# A nanobody against the RelE toxin

The surface considered here, on the addiction module toxin RelE from Alphaproteobacteria, spans several β-strands, their neighbouring loops and the edge of a helix. All structures and binding effects described below are calculated predictions, not measurements.

Target sequence: MPWRVRFEERAKKDMKRIGSVDRERIARFIRDRIVNRSDPREIGEALAGPFSGYWKYRIGDYRIIAAIEDEVVTVVVVRIGNRREVYR

Starting nanobody: QVQLVESGGGLVQAGGSLRLACIASGRTFSLYSMAWFRQAPGKEREFVAAIRVPFGTTYYGESVKGRFTISRDNAKNTVYLQMNRLKPEDTAVYFCAARSRYSSRIEPSSSYDFWGQGTQVTVSS

The predicted pose of the binder on its target:
């Protein structure tokens, strides 16, 4: 099942603040680990409380917050940042 | 399930201001993305503004950008629409809408699951 990736505008801004090496590392992680599987939830952590309905992925010191739109087979990245800042 | 009740509509002179409120009851308000739509007689329902959870990102229709502001107060289970520099073209029934499910499509009315009954805004010239 070929899952697509989309970035919300806030996540695009997050990526711009990240150095090019880490940006490439994050992009590879999304491509190879998150969307290259039948269910992108498999390696994610479901979030609760005010973030209910969103998923978190960990790569080194970075966290990715995403929503999953099953109807259009798309993982939507809504935030990327370190563990302290990604919930802001 | 959530129930939505709009208030704050009325008659106002062009150039004036109104603040609409939409009070939500039922489920936890903080989990819902909220939007305002409007519909003038004989016209299709038009997207006005939205505020997305959990980060509070706001979106505006081109015809209202710069004049209208959407905001939310989770403690009061309320979303607001501040409407400034009102024009006769803003005359419409204004509807509050909510959804609990993420959708990247913010402007289509079909992206929202729950709707209020609407409040009339009339802007006289």
């Amino acid at each position: 099942m070929p899952w697509r990736v989309r970035f919300e505008e806030r996540a695009k801004k997050d990526m711009k603040r990240i150095g090019s090496v880490d940006r490439e590392r994050i992009a590879r992680f999304i491509r190879d680990r998150i969307v290259n599987r039948s269910d992108p939830r498999e390696i994610g952590e479901a979030l609760a409380g005010p973030f209910s309905g969103y998923w978190k992925y960990r790569i080194g010191d970075y966290r990715i917050i995403a929503a999953i739109e099953d109807e259009v087979v798309t993982v939507v990245v809504v935030r990327i940042g370190n563990r302290r800042e990604v919930y802001r | 399930q959530v129930q939505l009740v709009e208030s704050g509509g009325g008659l106002v002179q062009a150039g004036g201001s109104l603040r609409l409120a939409c009070i939500a009851s039922g489920r936890t308000f903080s989990l819902y993305s909220m939007a305002w739509f409007r519909q003038a007689p004989g016209k299709e329902r038009e997207f006005v503004a939205a505020i997305r959870v959990p980060f509070g990102t706001t979106y505006y229709g081109e015809s209202v950008k710069g004049r209208f502001t959407i905001s939310r107060d989770n403690a009061k289970n309320t979303v607001y629409l501040q409407m400034n520099r009102l024009k006769p073209e803003d005359t419409a029934v204004y509807f509050c809408a909510a959804r609990s499910r993420y959708s990247s499509r913010i402007e289509p009315s079909s992206s929202y699951d729950f709707w209020g009954q609407g409040t009339q805004v009339t802007v006289s010239s």

Numbering is sequential along each chain, without an antibody scheme. Each step makes swaps in the parent, the best design so far, and is compared with it. The starting nanobody has no reliably modelled position on RelE.

## Step 1: CDR2 and CDR3

The binder receives F55->Y and S104->A, at positions with no assignable contacts yet. The ranking is essentially unchanged, and the parent stays. In the variant, Y55 lies against the target's R10, F51, R79 and R88 and hydrogen-bonds to V86's backbone. The backbones of Y55 and A104 bond to target R10 and E69 respectively. These contacts bring no evident advantage.

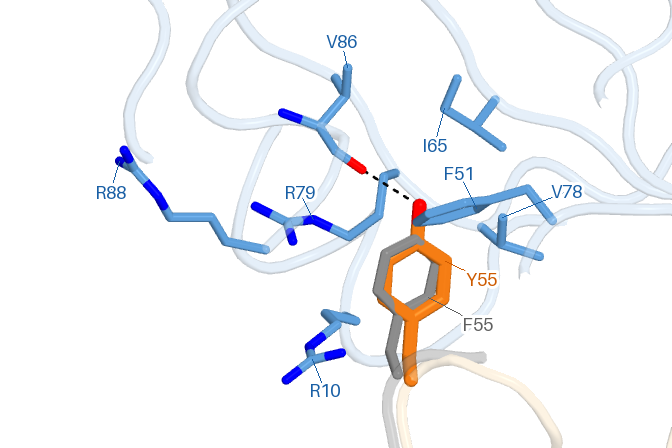
F55->Y near target R10, F51 and R79, with the old side chain gray, the new one orange and target residues blue. Only one of the repeated predictions is pictured each time, with dashes for its possible hydrogen bonds; the discussion ignores those that don't recur across predictions.

## Step 2: CDR1

S30->I replaces a small polar side chain whose contacts are likewise undefined. Predicted binding is much stronger, and this design becomes the parent. I30 rests on the target's loop residues S52 and G53. Glycine leaves the backbone exposed, so a branched hydrophobic group can plausibly settle there and steady the complex.

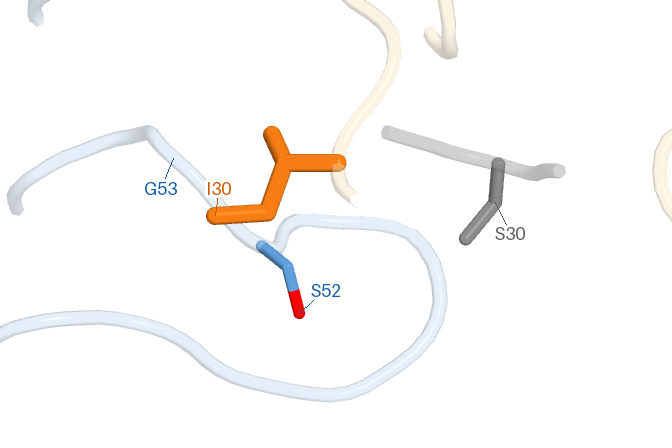
S30->I beside target S52 and G53.

## Step 3: CDR3

S103->K lengthens a residue that only grazes the target's E69. The calculation shows no real preference, so serine stays. The lysine also just brushes E69, apparently gaining little from the opposite charge.

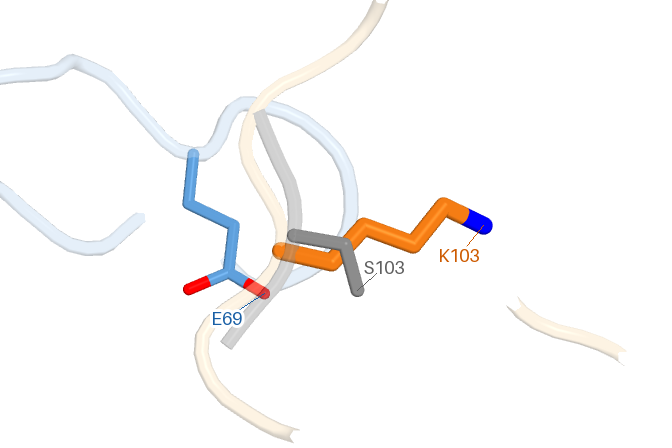
S103->K near target E69.

## Step 4: CDR1 and CDR3

I30->T alters the contact with target S52 and G53. Y102->D removes a ring that lies on target A67, E69 and V76 and hydrogen-bonds to E8, while S104->L removes a hydroxyl from a residue bonded to target R6 and E69. The variant ranks far worse and cannot be placed reliably. Aspartate among glutamates may be repelled, though any of the swaps could contribute.

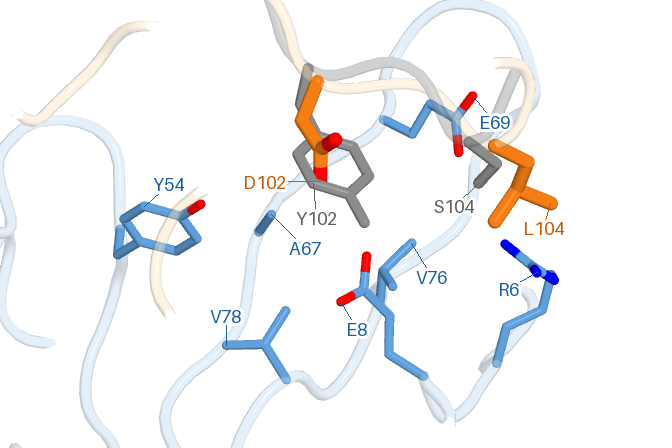
Y102->D and S104->L with target R6, E8, E69 and V76.

## Step 5: All three CDRs

Y32->K replaces a ring that covers target G53 and Y54 and bonds to G53's backbone. F55->Y modifies one nestled among target F51, I65, V78, R79 and Y87, and S104->R changes the partner of target R6 and E69. The calculation strongly disfavors the set, finding no dependable pose. Lost packing at binder position 32, or repulsion between the new arginine and target R6, may be responsible.

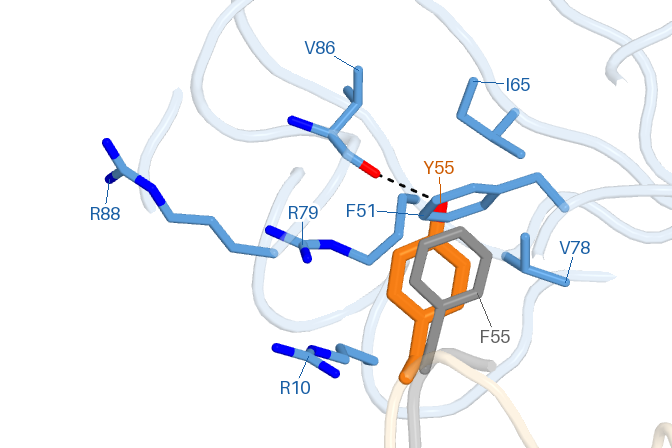
F55->Y among target F51, I65, V78 and R79.

## Step 6: CDR2 and CDR3

T57->Q changes a marginal contact with target R10, R101->N removes a salt bridge to target E71, and S104->Y replaces the serine at target R6 and E69. Predicted binding is much weaker. The nanobody shifts, and none of the new residues keeps a stable contact. Binder I30 and Y32 lose contacts with the target's S52–G53 loop, while binder R27 and T28 meet target E69. R27 also approaches target R6, a probably unfavorable pairing of like charges.

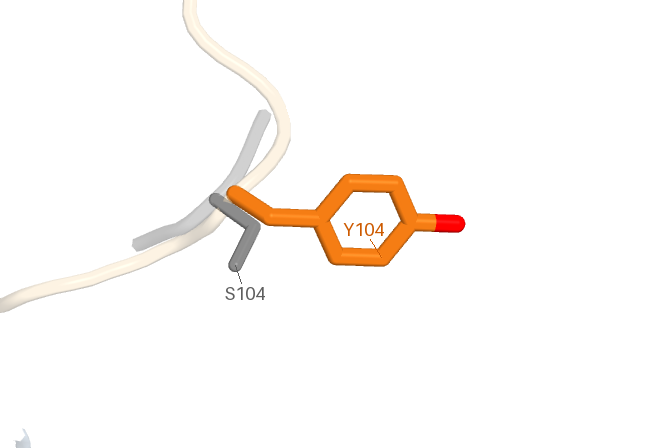
S104->Y, with no target residue near enough to draw.

## Step 7: CDR3

Y102->L removes the ring over target A67, E69 and V76 and its bond to E8, and S103->T changes a residue hardly touching target E69. The pair ranks far worse, leaving the pose uncertain. Since position 103 tolerated lysine, losing the tyrosine is the likelier cause.

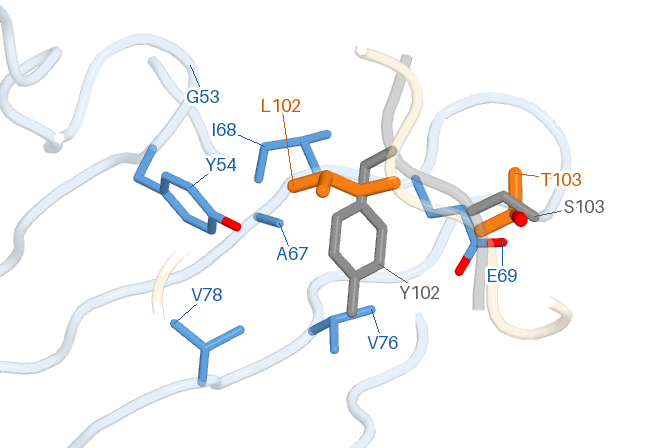
Y102->L and S103->T with target A67, E69 and V76.

## Step 8: CDR2 and CDR3

V53->M changes a residue whose backbone bonds to target Y54. Y102->F deletes the hydroxyl directed at target E8, and S104->P replaces the serine bonded to target R6 and E69. This combination is heavily disfavored, and no convincing complex emerges. Proline lacks an amide hydrogen and restricts the loop, which could disrupt the backbone bond to E69.

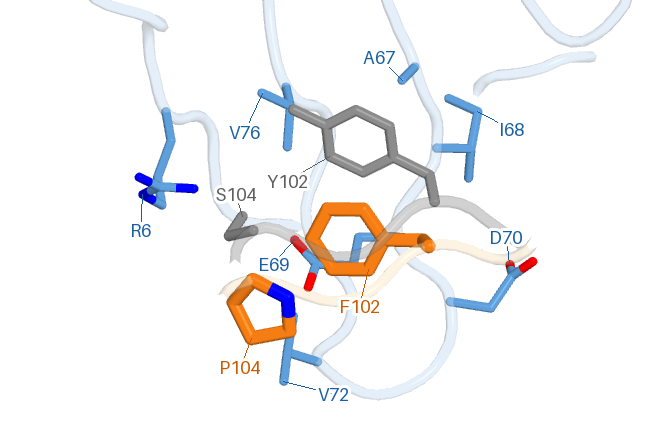
Y102->F and S104->P with target R6, A67, E69 and V76.

## Step 9: CDR1 and CDR3

I30->D and Y32->D put acids in place of the residues covering target S52, G53 and Y54. E107->R reverses a charge that has no lasting target contact. Predicted binding is weaker. The nanobody docks differently, with both aspartates disengaged and R107 forming salt bridges to target E69 and E71. These apparently cannot replace the CDR1 packing.

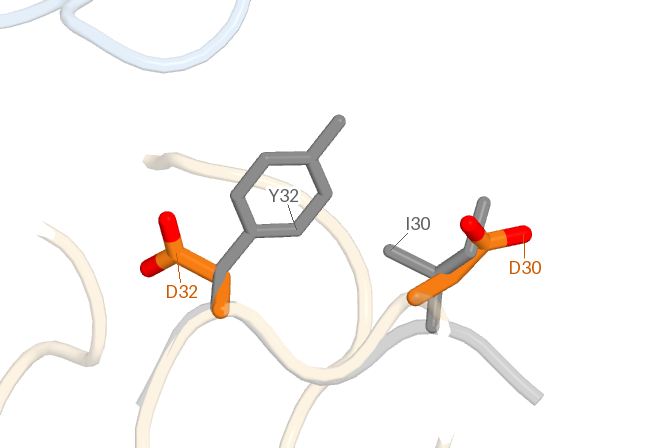
I30->D and Y32->D, with no target residue near enough to draw.

## Step 10: CDR1 and CDR3

I30->D and Y32->F alter the residues on the target's S52–Y54 loop, while Y102->V shrinks the one spanning target E8, A67, E69 and V76. The design ranks far worse and has no settled pose. Losing hydrophobic surface and hydrogen-bonding groups in both CDRs probably costs too much.

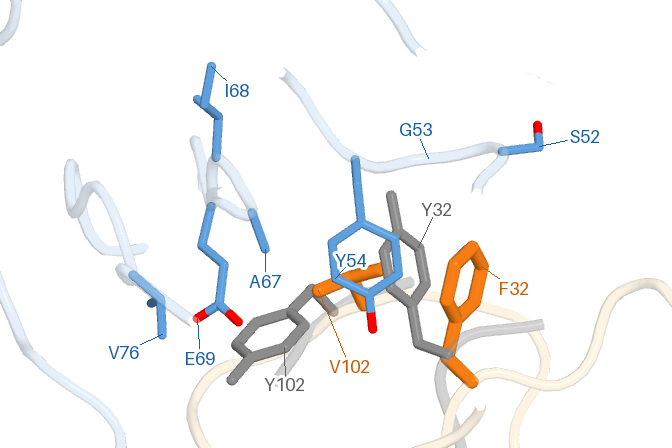
Y32->F and Y102->V with target G53, Y54, A67 and V76.

## Step 11: CDR2 and CDR3

F55->Y adds a hydroxyl to the ring beside target F51, I65 and V78. R101->Y removes the charge paired with target E71, and Y102->V gives up the ring over target A67 and V76. Predicted binding weakens sharply, with no trustworthy placement. The CDR3 losses could suffice to explain this, so the effect of Y55 remains unclear.

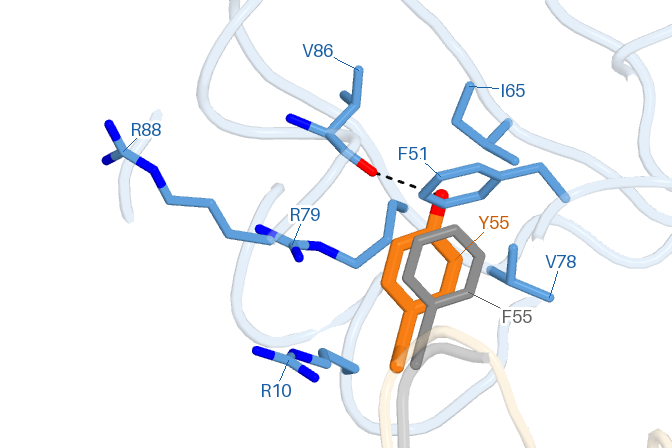
F55->Y with target R10, F51, I65 and V78.

## Step 12: CDR1 and CDR2

I30->L reshapes the contact with target S52 and G53. P54->G removes a ring lying against target P50, F51 and Y54, and F55->S removes another from beside target F51, I65 and V78. The calculation strongly disfavors these swaps and cannot position the binder confidently. A smaller, more flexible CDR2 tip probably leaves this hydrophobic patch unfilled.

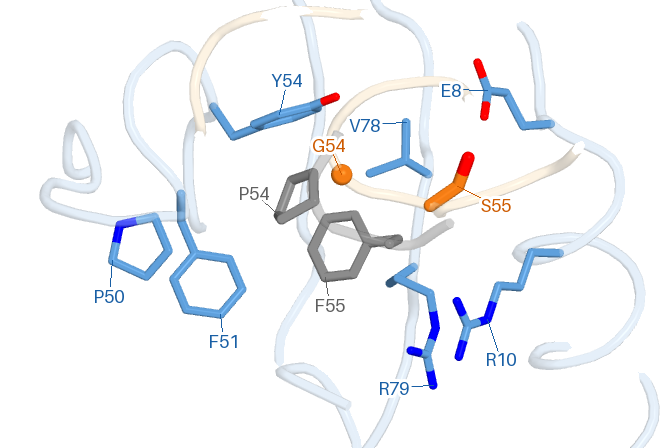
P54->G and F55->S with target P50, F51, Y54 and V78.

## Step 13: CDR2 and CDR3

F55->T shrinks the side chain at that same patch, S103->L changes the faint contact with target E69, and S104->A drops the hydroxyl near target R6 and E69. The result ranks far worse, without a credible pose. Alanine was present in the neutral step 1, although on a different parent, which tentatively points to the missing phenylalanine.

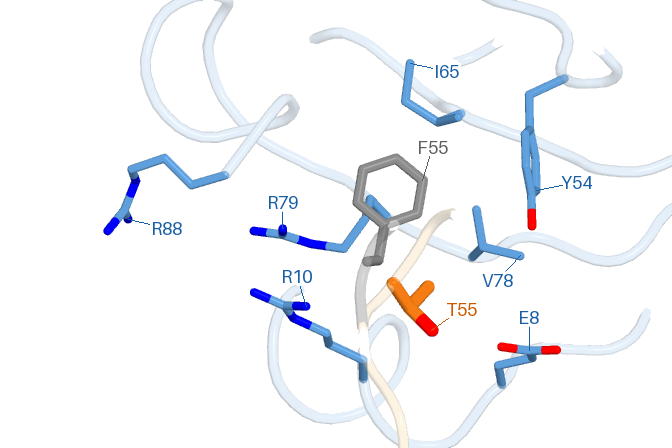
F55->T with target Y54, I65, V78 and R79.

## Step 14: CDR2 and CDR3

P54->V replaces the proline against target P50, F51 and Y54. S103->K and S104->F replace the serine skimming target E69 and the one bonded to target R6 and E69. Predicted binding is much stronger, and all three swaps enter the parent.

V54 keeps contact with target F51 and Y54, and K103 forms a salt bridge with target E71. F104 lies across target R6, E8 and V76 while retaining the backbone bond to E69. Binder F55 gains target Y54, although I30 loses target G53, V53 its backbone bond, and Y102 its packing on target E69.

Lysine alone changed little in step 3, suggesting that it needs its companions or that they supply the gain. F104 plausibly covers the valine and the aliphatic parts of the charged side chains. Leucine and tyrosine here appeared in disfavored sets, however, so bulk is no guarantee.

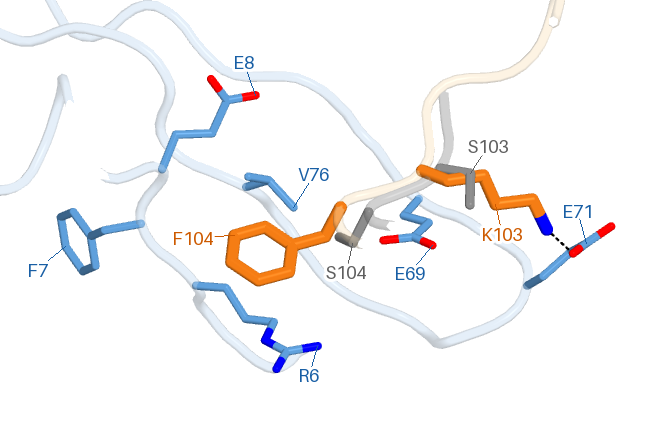
S103->K and S104->F with target R6, E8, E69, E71 and V76.

## Step 15: CDR2 and CDR3

R52->H alters the binder's salt bridge to target E8. V54->E puts charge against target F51 and Y54, and F104->R replaces the ring over target R6, E8 and V76. The variant ranks far worse, and its placement becomes unreliable. Charges probably suit these packing sites poorly, and histidine, being mostly neutral, is an unlikely substitute for arginine.

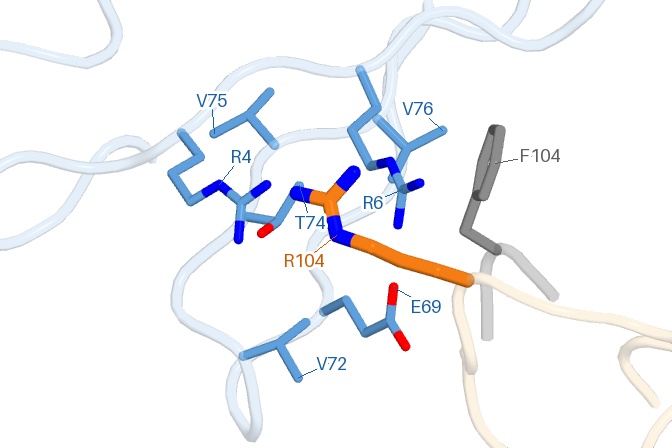
F104->R with target R6, E69 and V76.

## Step 16: CDR1 and CDR3

I30->H changes the residue on target S52, Y102->F removes the hydroxyl bonded to target E8, and K103->R changes the partner of target E71. Predicted binding is much weaker. R103 preserves the salt bridge, and F102 contacts target A67, V76 and V78, but H30 scarcely reaches S52. The lost hydrogen bond and looser CDR1 contact are both plausible causes.

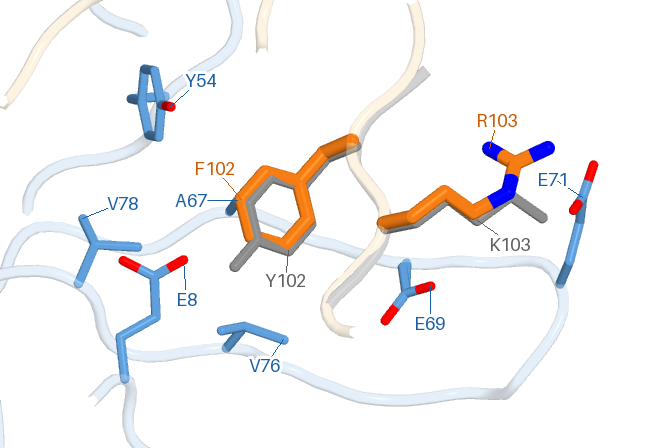
Y102->F and K103->R with target E8, A67, E71 and V76.

## Step 17: CDR1 and CDR3

F29->K and R99->N change residues with no persistent target contact. The calculation favors the pair, and both are kept. K29 just grazes target S52, and N99 stays unengaged. Binder I30 regains target G53, while R52 loses its packing on target E8 but keeps the salt bridge. These small shifts do not clearly explain the gain.

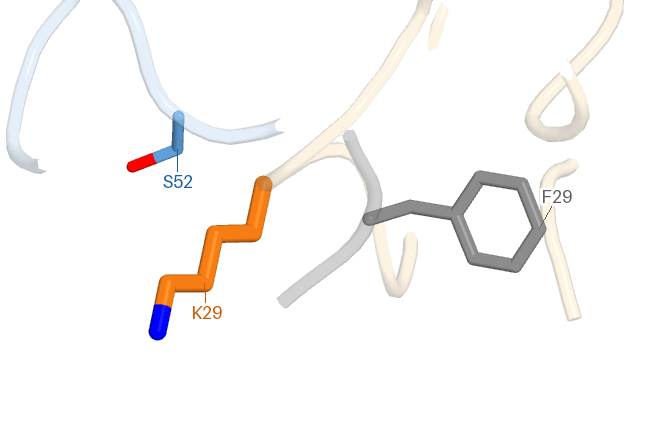
F29->K near target S52.

## What the predictions favor on RelE

The best design carries F29->K, S30->I, P54->V, R99->N, S103->K and S104->F. It ranks far better than the start, with a confidently modelled interface.

Final nanobody: QVQLVESGGGLVQAGGSLRLACIASGRTKILYSMAWFRQAPGKEREFVAAIRVVFGTTYYGESVKGRFTISRDNAKNTVYLQMNRLKPEDTAVYFCAANSRYKFRIEPSSSYDFWGQGTQVTVSS

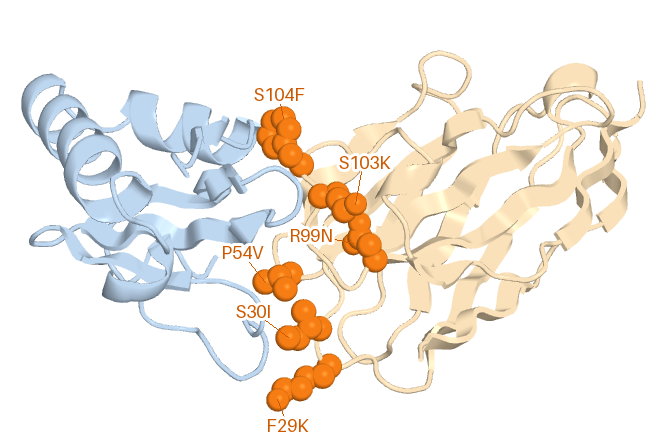
The whole final complex, with the target pale blue, the binder pale orange and side chains differing from the start as orange spheres.

The predictions favor hydrophobic packing bordered by complementary charges. In CDR1, isoleucine at 30 and tyrosine at 32 cover the target's S52–Y54 loop. In CDR2, valine at 54 meets target F51 and Y54, while phenylalanine at 55 also reaches I65, V78 and R79 and bonds through its backbone to R10. In CDR3, tyrosine at 102 combines packing on target A67 and V76 with a hydrogen bond to E8, and phenylalanine at 104 covers target R6, E8 and V76. Basic residues suit the target's glutamates, with binder R52 pairing with E8, and R101 and K103 with E71.

The calculations argue against charges at binder positions 30, 32, 54 and 104, small side chains at 55, proline at 104, and replacing R101 or Y102. Only the benefit of I30 is isolated by a single swap, so the other preferences remain inferences from combined changes.